# Antibody substitutions at an arginine-rich site on lipoyl synthase

The site on this lipoyl synthase from Pseudomonadota posed a problem of charge and shape. Arginines projected from its loops and helices, with aspartates close by. An arginine offers a positive tip for salt bridges and hydrogen bonds, but also a flat face and a long stem for packing, so several kinds of side chain could plausibly suit it.

Target sequence: MWLSPPLTVMTARWRCQHFADCITAIREKSPQIKIETLVPDFRGRMDRALDILTATPPDVFNHNLENVPRIYRQVRPGADYNWSLKLLERFKEAHPEIPTKSGLMVGLGETNEEIIEVMRDLRRHGVTMLTLGQYLQPSRHHLPVQRYVSPDEFDEMKAEALAMGFTHAACGPFVRSSYHADLQAKGMEVK

Starting antibody Fv: VH: EVQLVESGGSVVQPGRALRLSCAASGITLSKNVMYWVRQAPGKGLEWLGYILQKSGKTYYADSVKGRFTISRDNSKNTLYLQMNSLRIEDTAVYYCAKEFVSEDSEWDSLDVWGQGTTVTVSS VL: QSVLTQPRSVSGSPGQSVTISCTGTSSDLGDYAGVSWYQQHPGKAPKFMIYDNSNRASGVPDRFSGSKSGNTASLIISGLQAEDEADYYCSSNTDSGKTVFGGGTQLTVL

A model of the two together, with the target as the first chain:
Amino acid sequence: MWLSPPLTVMTARWRCQHFADCITAIREKSPQIKIETLVPDFRGRMDRALDILTATPPDVFNHNLENVPRIYRQVRPGADYNWSLKLLERFKEAHPEIPTKSGLMVGLGETNEEIIEVMRDLRRHGVTMLTLGQYLQPSRHHLPVQRYVSPDEFDEMKAEALAMGFTHAACGPFVRSSYHADLQAKGMEVK
Amino acid sequence: EVQLVESGGSVVQPGRALRLSCAASGITLSKNVMYWVRQAPGKGLEWLGYILQKSGKTYYADSVKGRFTISRDNSKNTLYLQMNSLRIEDTAVYYCAKEFVSEDSEWDSLDVWGQGTTVTVSS
Amino acid sequence: QSVLTQPRSVSGSPGQSVTISCTGTSSDLGDYAGVSWYQQHPGKAPKFMIYDNSNRASGVPDRFSGSKSGNTASLIISGLQAEDEADYYCSSNTDSGKTVFGGGTQLTVL
Repeated sequence: MWLSPPLTVMTARWRCQHFADCITAIREKSPQIKIETLVPDFRGRMDRALDILTATPPDVFNHNLENVPRIYRQVRPGADYNWSLKLLERFKEAHPEIPTKSGLMVGLGETNEEIIEVMRDLRRHGVTMLTLGQYLQPSRHHLPVQRYVSPDEFDEMKAEALAMGFTHAACGPFVRSSYHADLQAKGMEVK
Repeated sequence: EVQLVESGGSVVQPGRALRLSCAASGITLSKNVMYWVRQAPGKGLEWLGYILQKSGKTYYADSVKGRFTISRDNSKNTLYLQMNSLRIEDTAVYYCAKEFVSEDSEWDSLDVWGQGTTVTVSS
Repeated sequence: QSVLTQPRSVSGSPGQSVTISCTGTSSDLGDYAGVSWYQQHPGKAPKFMIYDNSNRASGVPDRFSGSKSGNTASLIISGLQAEDEADYYCSSNTDSGKTVFGGGTQLTVL
């Protein structure tokens, strides 16, 4: 149980060794701090990325799915929904004691029923920490907002998440998970 | 200033074993990802495997998996390639190489190469 | 068998430009791959030229440049010089995290 929120490590760099180097450096400087890594999907090198990170593990392993499978190609061009679930599952298998975390940005044309099914998929892959937030368009060059999910709908989805076994669920219109803006922006750009 | 020197190449008969060494200077092997790559006469480069810096976990090409083993001795700053059950097609120049790391590198590449050691497998 | 396809040879005259291509599948050279290029003179070890598709290694002249579009990477050599006569190899990572090389391209400077 943490005495303060974990420090989130993320980088524009896709090389997994950067995450491990950051963890090492932070722990040398502040050995009591809890560290959350927010990682990309490591397409093309999942095995190596996991070997590096399971040897120097974070306190929370976070990989955001971002949205539902039906619109996944539009929201995360070039990514694969099941690949991202596999990454979360494989890390959890290597470190059952370390919580895994994922999140969605909603309002891109998905339904609430589809969001609930993603939550079930996350639970099937061992994820216990969830964030749901409202997608807000960063610029006119990004995907448009298709709907605004109401605060009551977020509360209902939070209740569903807790009922299916999430130990942490941050659900609300102002919950934000933008920390690698240019990657998410490129994934959601309209061309 | 970084130098990699391979040694141990020789002429051997099929089915025999051979161990190659790669002595490193100017770097610490336990802080670098190290590779073995070979080149058969008149042919291109073929990746054989690498060893990770911290964990020491090894990865291999399918062509040599189960026959070749990469290891290192950090006290001697030396990388090894143990080659068992050698075949005629293993005849090649064998290079060790260092993975490139910089602030802006994102993908795996090899910046320092040794000059190679020659293994000839013939009866 | 090489998963990255390069032309067997290319040629050019001093002062001109040549392009060496490197083509693979989406899993070997697609959006999730960074290509590196190596120069090898006869009897010598490969020399590190380009990394991450387009970045020049230290000490490499800016007449060498790299690019990638779709599943094809290109090494462009402008202002061709006699010492550029060598074999050139592209390299990439596969979806499984293994390293692959192209078959190599022999550059002749006429």

Every structure and outcome here reflects how a predictive model saw the interface, and none was measured at the bench. Binder residues are marked VH or VL and numbered sequentially along each chain, rather than by an antibody scheme. Each variant was compared with the template, the best design up to that point.

## VH E99L

VH E99, in CDR-H3, formed salt bridges with target R15 and R48. Replacing it with leucine was predicted to impair binding, and the variant could not be placed on the target with confidence. Leucine can neither balance an arginine's charge nor accept its hydrogen bonds, which probably explained the loss.

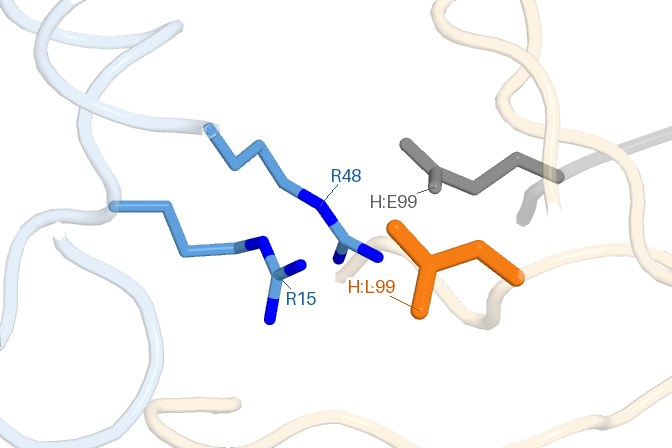
VH E99L beside target R15 and R48, with the old side chain gray, the new one orange and the target's residues blue. Throughout, dashed lines are the polar contacts of just the one model drawn; the discussion ignores those that don't recur across predictions.

## VH E106Y/W107Y

Further along CDR-H3, VH E106 hydrogen-bonded through its backbone to target R45. VH W107 made a backbone hydrogen bond to target R15 and packed against R45. The calculation disfavored putting tyrosine at both positions. No reliable binding geometry emerged. Losing the broad indole surface may have mattered, but the two effects could not be separated.

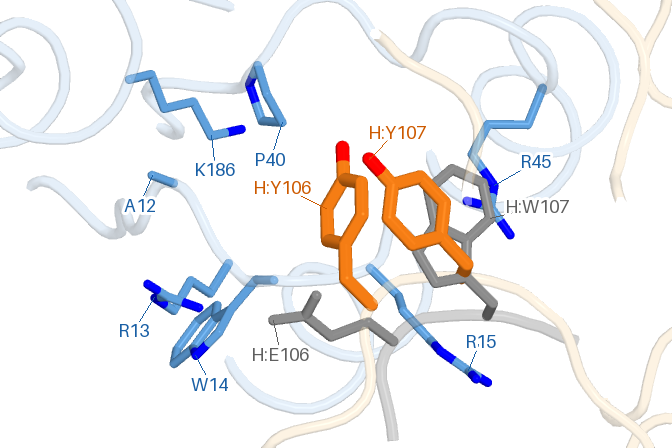
VH E106Y/W107Y with target residues including R13, W14, R15 and R45.

## VH Y50W/K57R

In CDR-H2, VH Y50 lay against target R48, while VH K57 packed against target D51 and formed a salt bridge with it. Enlarging both was predicted to destabilize the complex. The variant's position was uncertain. Although aromatic character and positive charge were preserved, either bulkier group might have fitted poorly.

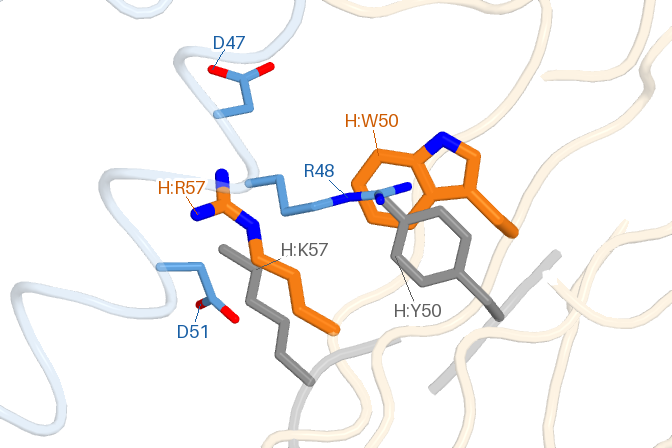
VH Y50W/K57R near target D47, R48 and D51.

## VH D108Q

VH D108 in CDR-H3 shared salt bridges to target R15 and R48 with VH E99. Exchanging it for glutamine was predicted to improve binding, and this variant became the template.

VH Q108 hydrogen-bonded to target R48. Nearby, VH V101 and E106 gained packing against target R15, and VH E106 also bonded to that residue's backbone, while VL Y32 lost contact with target G78. A longer, neutral amide may have kept a polar link to the arginine without crowding another negative charge near VH E99.

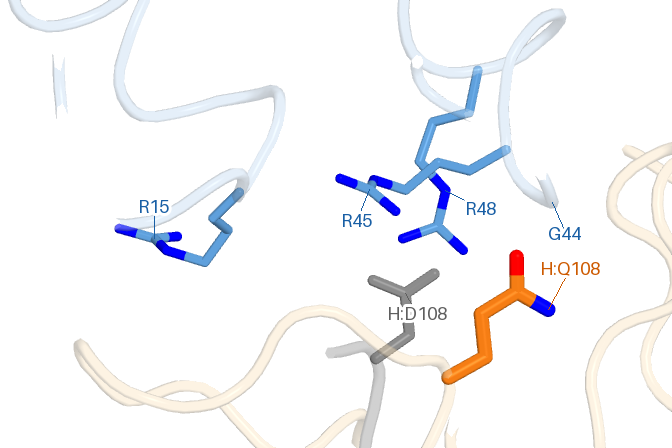
VH D108Q among target R15, G44, R45 and R48.

## VL G97A

VL G97 in CDR-L3 was joined to target G44 by a hydrogen bond between their backbones. Alanine here was predicted to diminish binding.

That bond disappeared, and VL A97 only grazed target D47 and R48. Packing of VH V101 against target R15 and of VL D31 against target G78 was also lost. In this pose, the added methyl group may have hindered the close approach of the backbones.

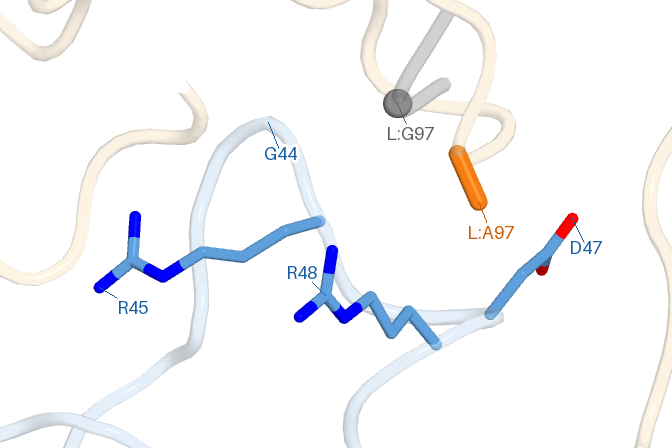
VL G97A with target G44, R45, D47 and R48.

## VH Q53L/E103D

VH Q53 in CDR-H2 rested against target Q17, and VH E103 in CDR-H3 just brushed target R13. Together, the substitutions were predicted to be harmful, and no dependable pose was found. One removed a polar amide and the other shortened an acid's reach, but the sparse contacts did not explain the result.

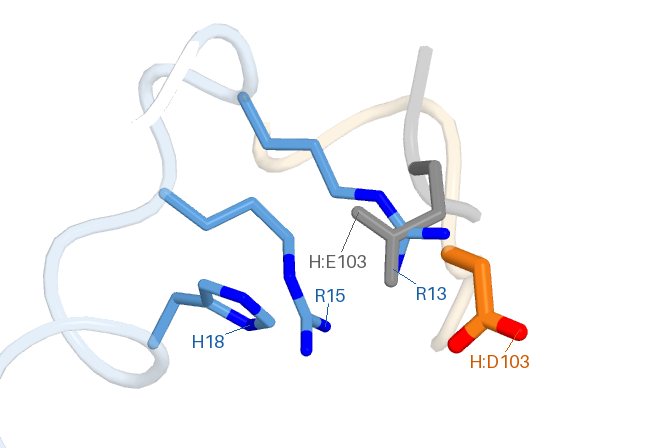
VH E103D with target R13, R15 and H18.

## VH Y59R/VL Y32L

VH Y59 in CDR-H2 hydrogen-bonded to target D51, and VL Y32 in CDR-L1 packed against target R43 and G44. Replacing these tyrosines with arginine and leucine was disfavored by the calculation. The arrangement of the complex remained unresolved. Arginine could in principle pair with the aspartate, but it would also bring positive charge near target R48, and leucine lacked a flat ring to lay against target R43. Either could have contributed.

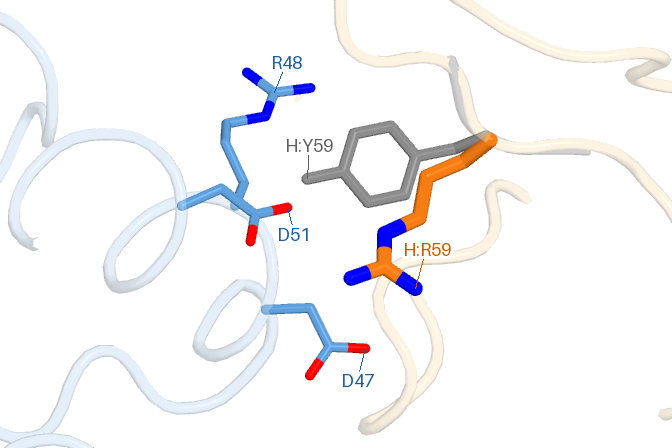
VH Y59R near target D47, R48 and D51, with the variant laid onto the template's pose.

## VH E99Q

In the template, VH E99 retained its salt bridge to target R48. Changing it to glutamine was predicted to impair binding severely, leaving no trustworthy pose. Glutamine preserves glutamate's size and much of its hydrogen bonding, so this result, together with the leucine variant, suggested that the negative charge itself mattered.

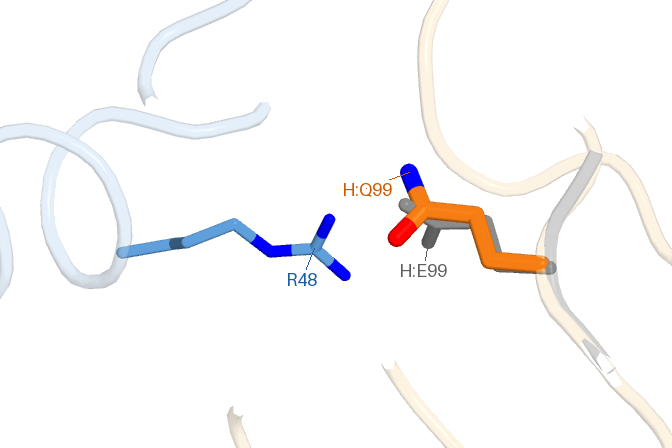
VH E99Q beside target R48, with the variant overlaid on the template's pose.

## VH E106Y/VL G97A

VH E106 now packed against target W14 and R15 and hydrogen-bonded to the R15 backbone. VL G97 still had its backbone bond to target G44. The combined substitutions were predicted to boost binding greatly, and the variant became the template, carrying VH D108Q with it.

The pose shifted. VH Y106 packed against target R43 and R45 and hydrogen-bonded to the R43 backbone, whereas VL A97 made only slight contact with target D47. In CDR-H2, VH L52 gained packing against target D47 and D51, and the VH Q53 backbone bonded to D51. The salt bridges from VH K54 to target D21 and from VH K57 to target D51 were lost, as was the hydrogen bond from VH Y59 to target D51.

Tyrosine plausibly suited this arginine loop by offering both a flat face and a hydroxyl. Still, VH E106Y was never tested alone and had been disfavored alongside VH W107Y, while VL G97A had been disfavored by itself. The gain therefore belonged to the pair, perhaps because the shifted pose accommodated both.

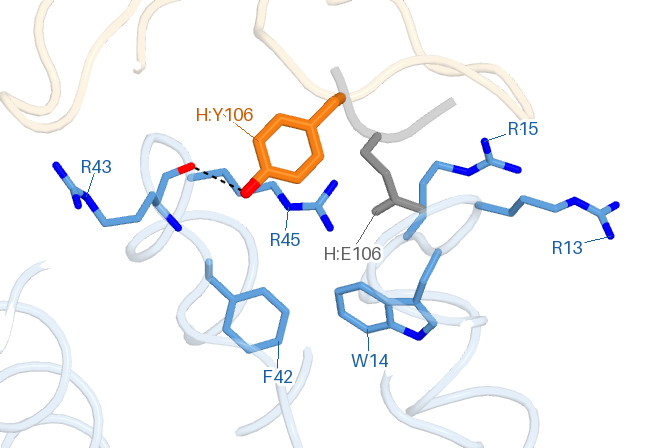
VH E106Y with target residues including W14, R15, R43 and R45.

## VH W107Y

In the new template, VH W107 packed against target G44. Tyrosine in its place was predicted to destabilize the complex.

VH Y107 made only glancing contact with target R43 and G44. VL D95 also lost its packing against target R43 and W83 and its hydrogen bond to the G44 backbone. Glycine leaves the main chain exposed, and the larger indole probably covered it better while helping to seat the neighboring light-chain loop.

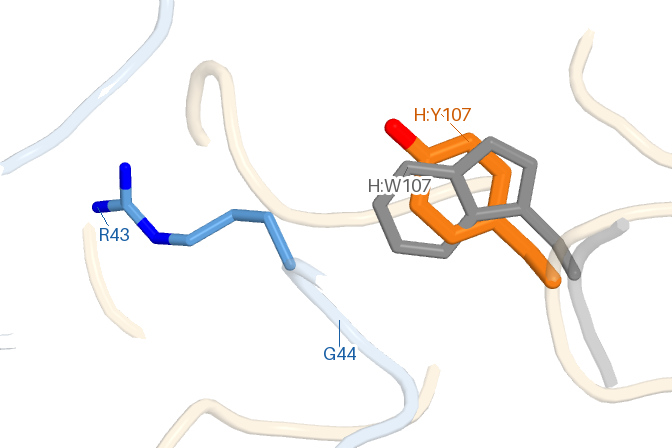
VH W107Y beside target R43 and G44.

## VH Q108D

VH Q108 hydrogen-bonded to the backbone of target G44 and packed against R48. Restoring the original aspartate was predicted to be very harmful, and the model could no longer settle on a pose. Aspartate is shorter and its side chain cannot donate a hydrogen bond, so it was probably a poor substitute here. Glutamine had now been preferred in both backgrounds.

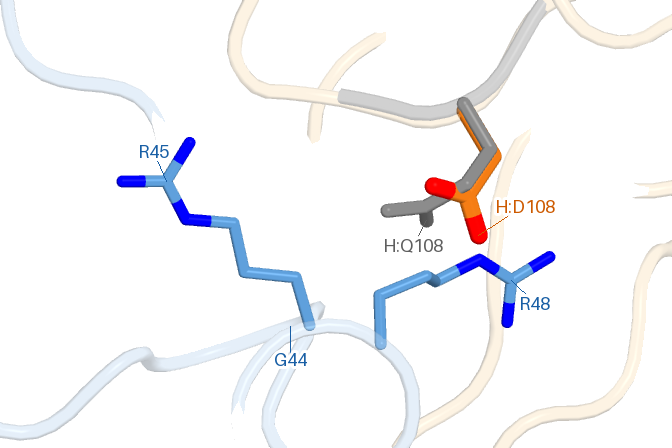
VH Q108D near target G44, R45 and R48, with the variant laid onto the template's pose.

## VH Q108D/VL T94D

This variant again replaced VH Q108, with its contacts to target G44 and R48, and also changed VL T94, a CDR-L3 residue at the fringe of target G44. The calculation strongly disfavored the pair. No convincing placement resulted. VH Q108D alone could account for this, and the extra acid evidently did not rescue it.

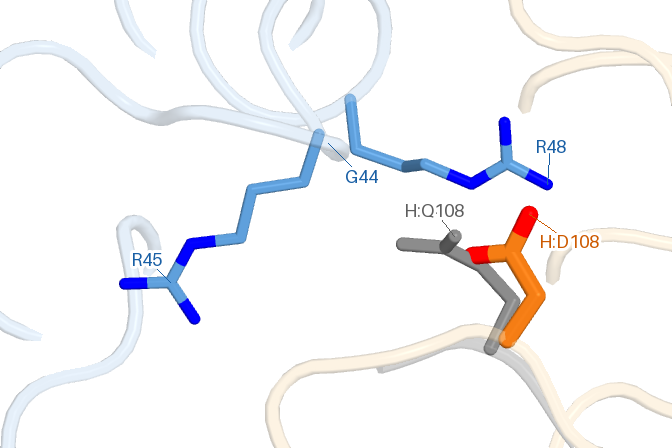
VH Q108D with target G44, R45 and R48, shown by superposing the variant on the template's pose.

## VH Q53L/Q108D

VH Q53 now packed against target I52 and bonded through its backbone to D51, while VH Q108 contacted target G44 and R48. Substituting both was predicted to diminish binding sharply, and the pose was again uncertain. Leucine might suit a neighboring isoleucine, but its own effect could not be read apart from that of VH Q108D.

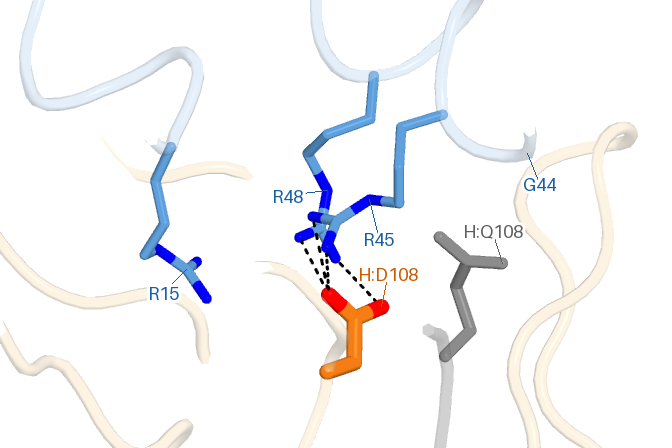
VH Q108D among target R15, G44, R45 and R48.

## VH S102Y

VH S102 in CDR-H3 had only marginal contact with target R15. Tyrosine here was predicted to destabilize the complex substantially. The variant lacked a well-defined pose. Such a light contact did not explain the large effect, although the ring may have crowded the interface or altered the loop's shape.

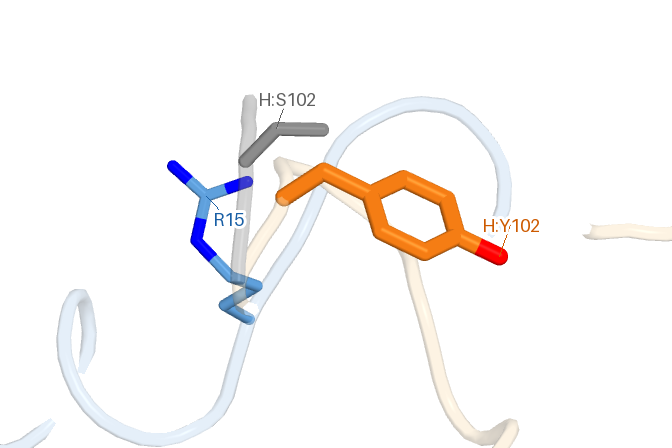
VH S102Y beside target R15, with the variant laid onto the template's pose.

## The resulting design

The best design overall carried VH E106Y/D108Q and VL G97A. It was predicted to bind much better than the starting antibody, although confidence in its modelled interface was only moderate.

Final sequence: VH: EVQLVESGGSVVQPGRALRLSCAASGITLSKNVMYWVRQAPGKGLEWLGYILQKSGKTYYADSVKGRFTISRDNSKNTLYLQMNSLRIEDTAVYYCAKEFVSEDSYWQSLDVWGQGTTVTVSS VL: QSVLTQPRSVSGSPGQSVTISCTGTSSDLGDYAGVSWYQQHPGKAPKFMIYDNSNRASGVPDRFSGSKSGNTASLIISGLQAEDEADYYCSSNTDSAKTVFGGGTQLTVL

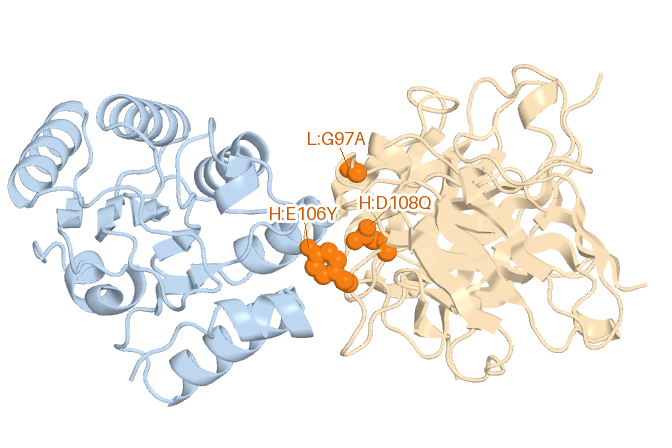
The whole final complex, with the target pale blue, the binder pale orange and the side chains that differ from the start as orange spheres.

## What this target wants from a binder

The predictions favored a mixed setting for target R48: a negative charge at VH 99, a neutral amide at VH 108, and packing or hydrogen bonds from VH V33, Y35 and Y50. Along the target loop from R43 to R45, they favored tryptophan at VH 107 and tyrosine at VH 106, the latter only in combination with VL A97. VL Y32 packed against target R43, and VL D95 supplied its salt bridge. VH L52 through S55 held the helix around target D51 by packing and hydrogen bonds, largely from their backbone, though none was varied alone.

The calculations argued against neutralizing VH E99, returning aspartate to VH 108, shrinking VH W107 to tyrosine or placing tyrosine at VH 102. The paired changes at VH 50/57, VH 53/103 and VH 59/VL 32 were also disfavored. Overall, the predictions favored a few well-placed acids among aromatic and neutral polar side chains, rather than an acid at every position within reach of an arginine.